An arginine ends our target, a putative zinc-binding protein from an Omnitrophica bacterium, and both chains of our starting antibody Fv meet there, each offering it an aspartate. The heavy chain also covers the preceding helix and nearby loops.

Here is the target: MPIGNGETLIFTCAGASHVGQAANQAGVQLMHQQDGSLFCLAALTAEIPEKTARTRAAGVLVAIDGCEDHCCRRALERAGFVPSVHVVATDIGILKKPDKPHMGEDVHRIVQKVQAGLHALVR

And here is our starting design: VH: QVHLQQSGAELLRPGTSVKMSCKASGYTFALQVGGWTKQRPGHGLEWIGDILLNSPHTNYNEKFKGKATLTADKSSSTAYMQFSSLTSEDSAIYYCARGYYDKKTGENSEYWGQGTSVTVSS VL: DIILTQDELSNPVTSGESVSISCRSSKSLVSSNGKTKLNWFLQRPGQSPQLLIYLASKRFSGVSDRFSGSGSGTDFTLEISRVKAEDVGVYYCQQTLEDPLTFGGGTKLEIK

In silico complex, binder last:
């Protein structure tokens, strides 16, 4: 049985900013909690055939962006995929440039928002 | 076809607890939610809460917070609901439901168990 | 909480006839992504509810094309054509837009 059938794949912003790093760490946290598999966005933009095929076979696609540029979502769409759940860190009030990074708290908020999106999708 | 099998009927005393189970058999999907609904004669259907089986994420109807506890065992495809501090108002039929989603079909699906009858005697 | 209101049917329905069942919501059920979060269920006597229609108008797999759902916003209709004895039961609408998920009070379908 293909491991990718019915799978939830998580794609994140790779940016260096606070919000980009929070988005990526949220993806890692979701993977550890078994909410899905963190997957390589760059493989899709590089048109790697087996990674593209696995993305096509997946049951759910999650896109996590740091900011309004929506780099993750736009990259997915250019590769021919529409995310099933899209979360943007700045949309939920996480600052691009905090005075002190509150990474753990920001990551948790993104994780919760993704989980709420998954709940809404299956309801 | 997905089949949901709920645990058997319960006759319980006030002030005790009960834990009900709901096991799904059939296809496994990437994303699934286990929901619980109460039905008493003359009171319709009342949603208690739900749980994503892939994670510990739960949502509760405010009326049942502190009363109901939802858990799941992903490996056995079983969802659980525990009720505490039982009263006669908890006498009802409790249904589990399992919702599924897969982007390849674009379809949502939902299946219901046969119900667990709970009777709380004074 | 979102309140769903269902009217009673005036009379038992003649077999072979068509019937419409209404559901009205206290608030629009259109989500931010444009999906209308309303389901229809049938509970036959002595049985558990079963899904008929999701997203207001989509038939669940295996459901007869005699059932169709329509409406948007706050007003919804379930149409049942060529009513059969197996259609007897209580029909519920359910919203899944917001917690707590809520059901309508049910509409009983009887055949004379």

Every structure and binding effect we discuss is computed, not measured. Numbering runs sequentially along each chain. Antibody residues are marked heavy or light, and unmarked residues are the target's.

## Heavy 33 and 55

We begin with heavy V33I/S55P. The valine rests on V122, and the serine hydrogen-bonds to D35.

Predicted binding is weaker, so the starting design remains the current lead. Isoleucine still touches V122, while proline lies against Q34 and D35 without the hydrogen bond. That loss may be the cost, though either replacement could be responsible.

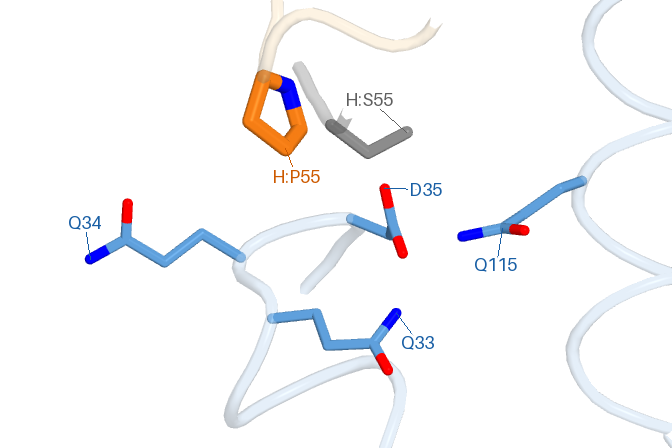
Heavy S55P near Q34 and D35, with the old side chain gray, the new one orange and target residues blue. Each close-up shows one of several predicted models, with close polar atoms joined by dashes; a bond that most other predictions lack is treated as absent in the text.

## Heavy 57 and 102

Next comes heavy H57Y/D102S. The histidine touches Q115 and hydrogen-bonds to H119; the aspartate only grazes the target.

The variant scores level with the current lead, which stays. Tyrosine covers Q115, A116 and H119, perhaps trading a hydrogen bond for comparable packing.

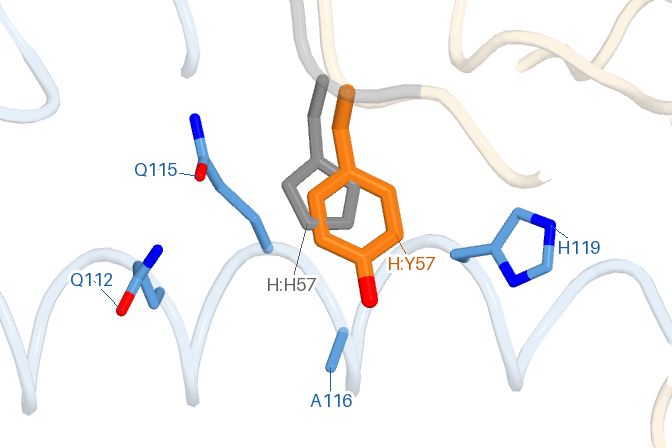
Heavy H57Y beside Q115, A116 and H119.

## Heavy 103 and 108

Now consider heavy K103R/N108I, in CDR-H3. The lysine hydrogen-bonds to the backbone of T55, R56, A58 and G59, and the asparagine to that of L121.

Predicted binding is stronger, and we keep both. Arginine preserves the lysine's bonds and adds contact with V60, while isoleucine gives up the L121 bond to lean on V122. Arginine's broad, donor-rich tip plausibly suits the backbone carbonyls, but we cannot divide the credit.

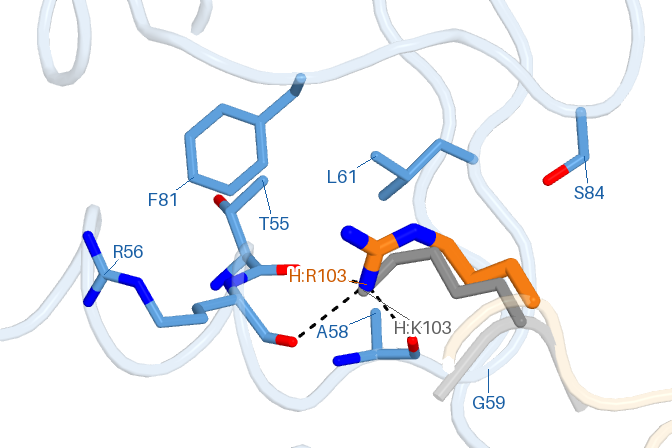
Heavy K103R among T55, R56, A58, G59 and L61.

## Heavy 103 and 104

What about heavy R103L/K104R? The arginine holds that backbone stretch, and the lysine bonds to the backbone of A57.

Predicted binding is essentially unchanged, so neither is kept. The antibody shifts, setting leucine against G6 and V60 and the new arginine against G4. These contacts may compensate for the lost bonds.

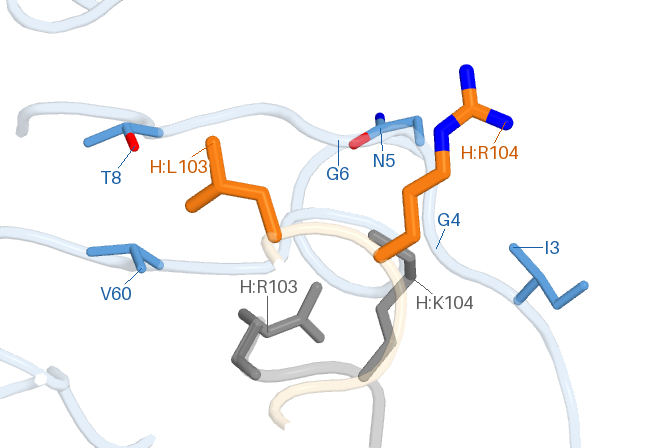
Heavy R103L/K104R near G4, G6 and V60, with the old binder laid onto the new pose.

## Heavy 99 and 104

Heavy G99M/K104R replaces a glycine that skims V122, along with that same lysine at A57.

This scores above the current lead and takes its place. Methionine settles on V122, and arginine bonds to the backbones of both G4 and A57. Filling space beside a hydrophobic residue and bridging two target segments could each help.

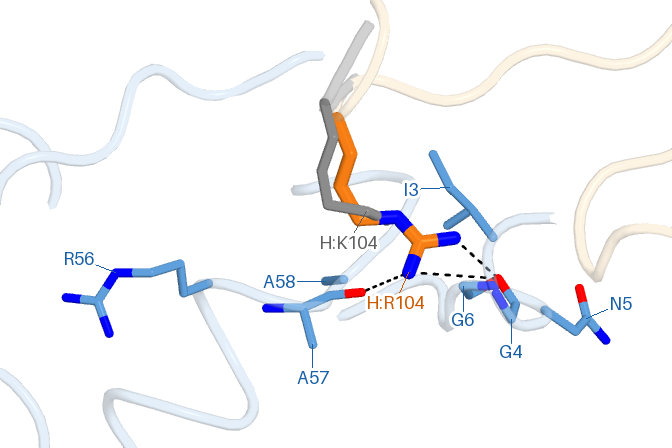
Heavy K104R with G4, A57 and A58.

## Heavy 103 and light 101

We pair heavy R103P with light L101A. The arginine grips the backbone between T55 and G59; the leucine lies against R123.

Predicted binding is far weaker, and we discard both. The antibody docks differently, with proline at T8, D35 and G36 and alanine making no lasting contact. Proline cannot donate hydrogen bonds and constrains the loop, which probably contributes.

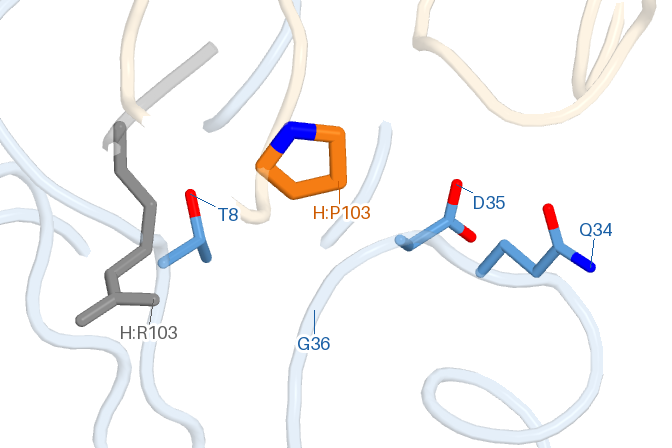
Heavy R103P near T8, D35 and G36, with the old binder laid onto the new pose.

## Heavy 55, 59 and 102

Take heavy S55R/N59D/D102E. The serine hydrogen-bonds to D35 and Q115, the asparagine to H119, and the aspartate hardly reaches the target.

The variant scores below the current lead and is dropped. Arginine meets Q33 but keeps only a backbone bond to D35, and glutamate stays peripheral. Heavy D59 forms a salt bridge with R123, which apparently cannot repay the lost hydrogen bonds.

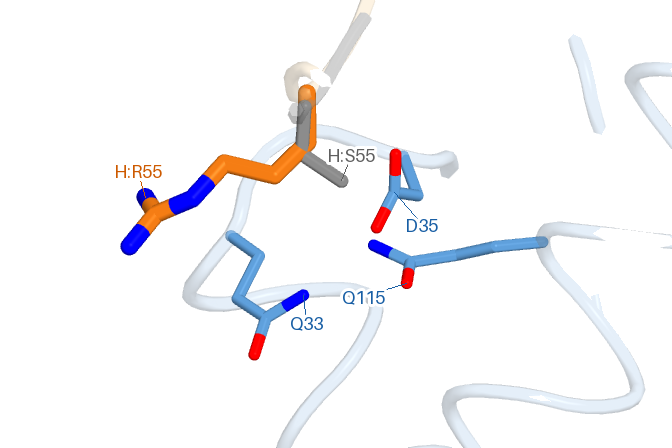
Heavy S55R beside Q33, D35 and Q115.

## Heavy 29 and 108

Heavy F29G/I108N removes a ring that brushes N5 and an isoleucine resting on V122.

Predicted binding holds steady, and the current lead stands. Asparagine regains the L121 backbone, while CDR-H1 gains backbone bonds to I3 and G6. Gains and losses seem to balance.

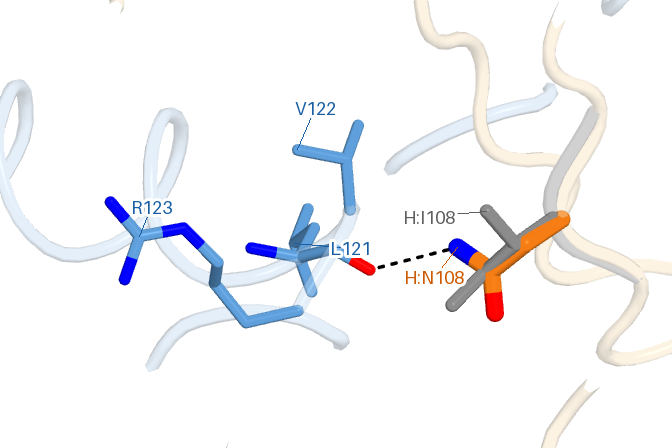
Heavy I108N beside L121, V122 and R123.

## Heavy 27 and 28

In heavy Y27S/T28E, the outgoing tyrosine lies on G4 and N5 and bonds to their backbone; the threonine scarcely meets N5.

The two designs score alike, so we keep the current lead. Serine loses contact and glutamate only grazes I3, suggesting that the tyrosine's bonds are dispensable.

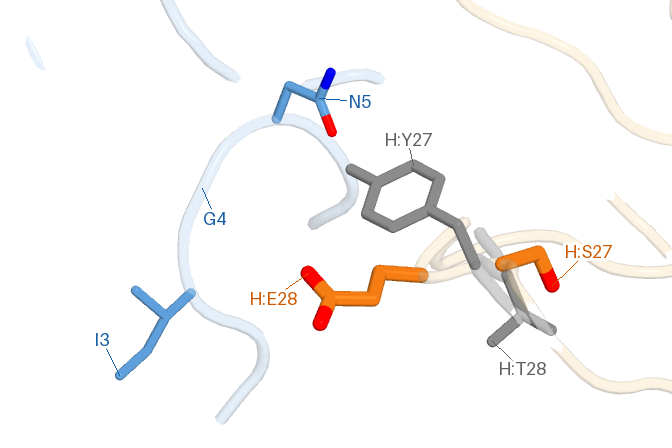
Heavy Y27S/T28E near I3, G4 and N5.

## The CDR-H3 arginines

Heavy R103W/R104L puts hydrophobic side chains where two arginines bond to the backbone at G4 and from T55 to G59.

It scores far below the current lead and is rejected. Tryptophan keeps a bond to A58 and some packing, while leucine finds no steady partner. Bulk seems a poor substitute for those hydrogen-bond donors.

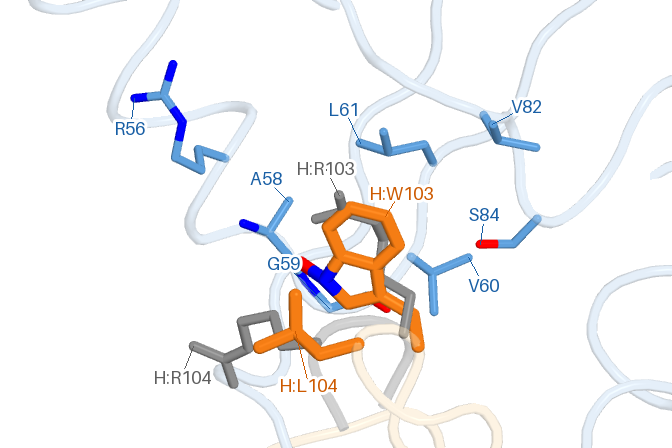
Heavy R103W/R104L near R56, A58 and G59.

## Heavy 59 and light 37

Now we combine heavy N59T with light K37G. The asparagine hydrogen-bonds to H119, and the lysine to the backbone of R123.

Predicted binding is about the same, and neither goes forward. Threonine touches H119, glycine loses contact, and heavy D50 lets go of H119. The contacts don't explain why this costs so little.

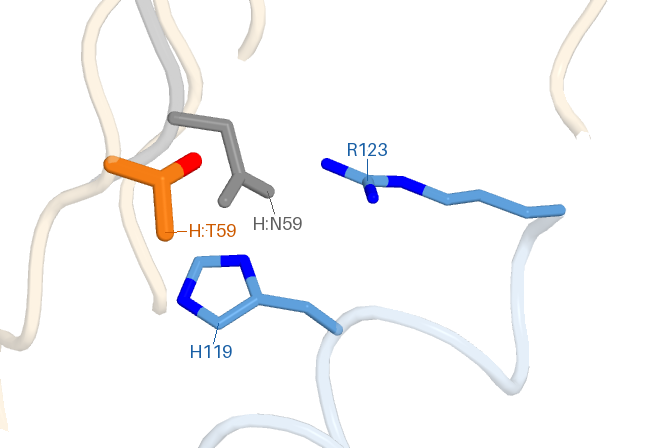
Heavy N59T beside H119 and R123.

## Heavy 27 and 29

Heavy Y27F/F29Y swaps two rings: the tyrosine bonded to G4 and N5, and the phenylalanine skimming N5.

The result is a tie, leaving the current lead in place. Heavy F27 disengages while heavy Y29 settles on N5 and G6, so neither ring's identity appears critical.

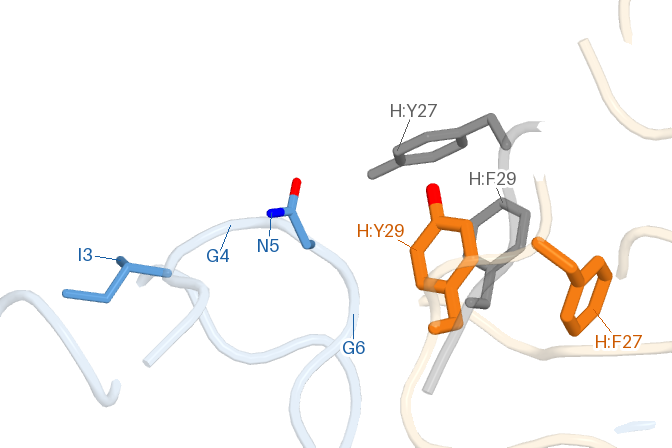
Heavy Y27F/F29Y along I3, G4, N5 and G6.

## Returning to heavy 103 and 104

With heavy R103P/R104K, we replace the arginine reaching toward T55 and its neighbour bridging G4 and A57.

Predicted binding is much weaker, so both arginines stay. The pose shifts, proline again lands by T8 and D35, and lysine merely brushes G6 and E7. A neighbouring positive charge apparently cannot make up for the lost backbone grip.

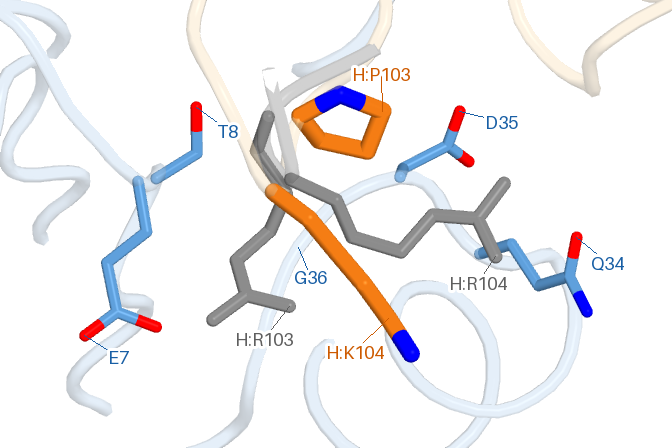
Heavy R103P/R104K near E7, T8 and D35, with the old binder laid onto the new pose.

## Heavy 31 and light 101

Heavy L31M and light L101D replace two leucines. The first nestles against V60, L118 and L121, the second against R123.

This pair scores below the current lead and is set aside. Methionine makes only glancing contact, while aspartate forms a salt bridge with R123. Lost hydrophobic packing probably outweighs the new charge pair.

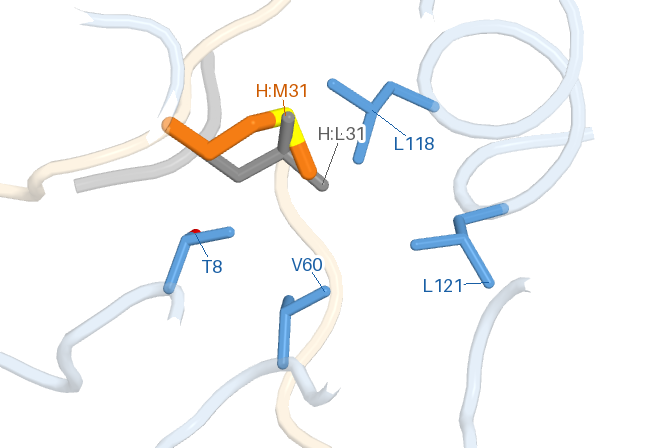
Heavy L31M facing T8, V60, L118 and L121.

## Heavy 29, 30 and 108

Consider heavy F29G/A30T/I108N. The phenylalanine grazes N5, the alanine's backbone bonds to N5, and the isoleucine touches V122.

Predicted binding comes out stronger, making this the current lead. Threonine pairs backbones with G6 and rests on T8, heavy T28 pairs with I3 and N5, and asparagine bonds to the L121 and V122 backbone. Since heavy F29G/I108N alone is neutral, heavy A30T makes the difference in this background, perhaps by steadying the target's N-terminal loop.

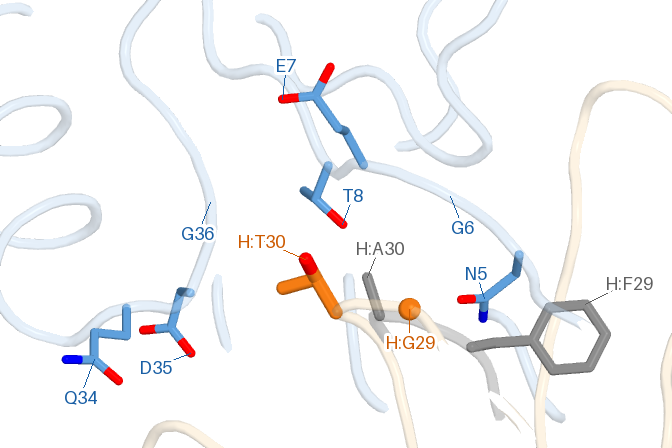
Heavy F29G/A30T near N5, G6 and T8.

## Heavy 59, heavy 104 and light 99

Here heavy N59R/R104G joins light D99S. The asparagine bonds to H119, the arginine to G4 and A57, and the aspartate forms a salt bridge with R123.

The variant scores far below the current lead, and we keep none of it. Glycine and serine lose their partners, while heavy R59 touches H119 and brings positive charge close to R123. Repulsion and lost bonds may both contribute.

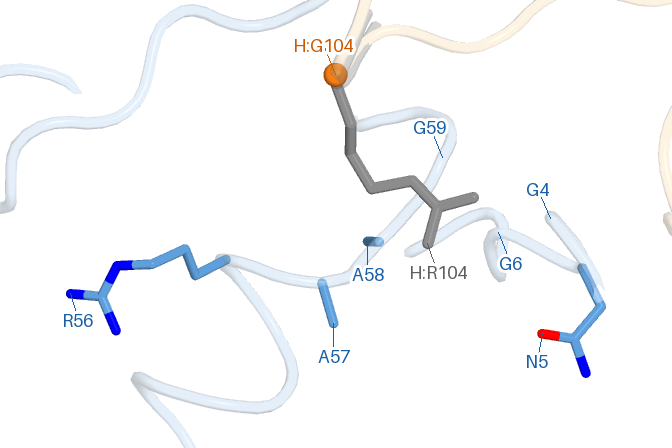
Heavy R104G near G4, A57, A58 and G59.

## What this target wants

Our best design carries heavy F29G/A30T/G99M/K103R/K104R, with heavy N108 restored, and its predicted binding is far stronger than the starting design's.

Here is its sequence: VH: QVHLQQSGAELLRPGTSVKMSCKASGYTGTLQVGGWTKQRPGHGLEWIGDILLNSPHTNYNEKFKGKATLTADKSSSTAYMQFSSLTSEDSAIYYCARMYYDRRTGENSEYWGQGTSVTVSS VL: DIILTQDELSNPVTSGESVSISCRSSKSLVSSNGKTKLNWFLQRPGQSPQLLIYLASKRFSGVSDRFSGSGSGTDFTLEISRVKAEDVGVYYCQQTLEDPLTFGGGTKLEIK

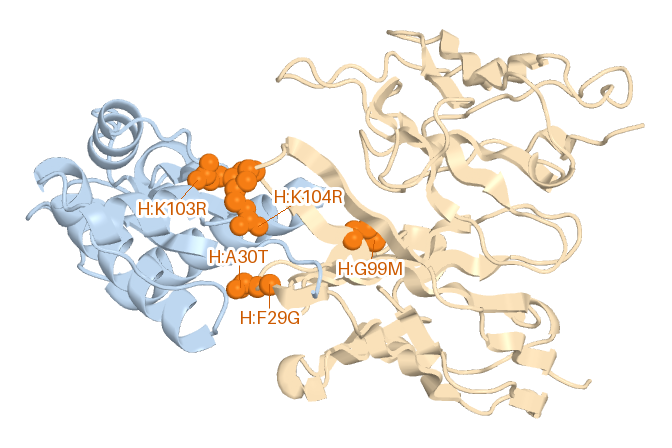
The final complex, with the target pale blue, the binder pale orange and side chains that differ from the start as orange spheres.

The predictions favor long hydrogen-bond donors facing the target's backbone from T55 to G59, with arginine at heavy 103 and 104. Along the N-terminal loop they favor backbone pairing and threonine at heavy 30, tested alongside glycine at heavy 29. Heavy 27 through 29 tolerate change.

For the hydrophobic patch of V60, L118, L121 and V122, the favored design supplies leucine at heavy 31 and methionine at heavy 99. It keeps a small polar serine at heavy 55 for D35, and surrounds R123 with heavy D50, light D99 and light L101.

The warnings all come from combined replacements. The predictions disfavor proline at heavy 103, hydrophobic residues at heavy 103 and 104 together, and adding positive charge near R123 while removing its acidic partner. Nor do they reward an extra salt bridge that comes at the expense of existing packing or hydrogen bonds.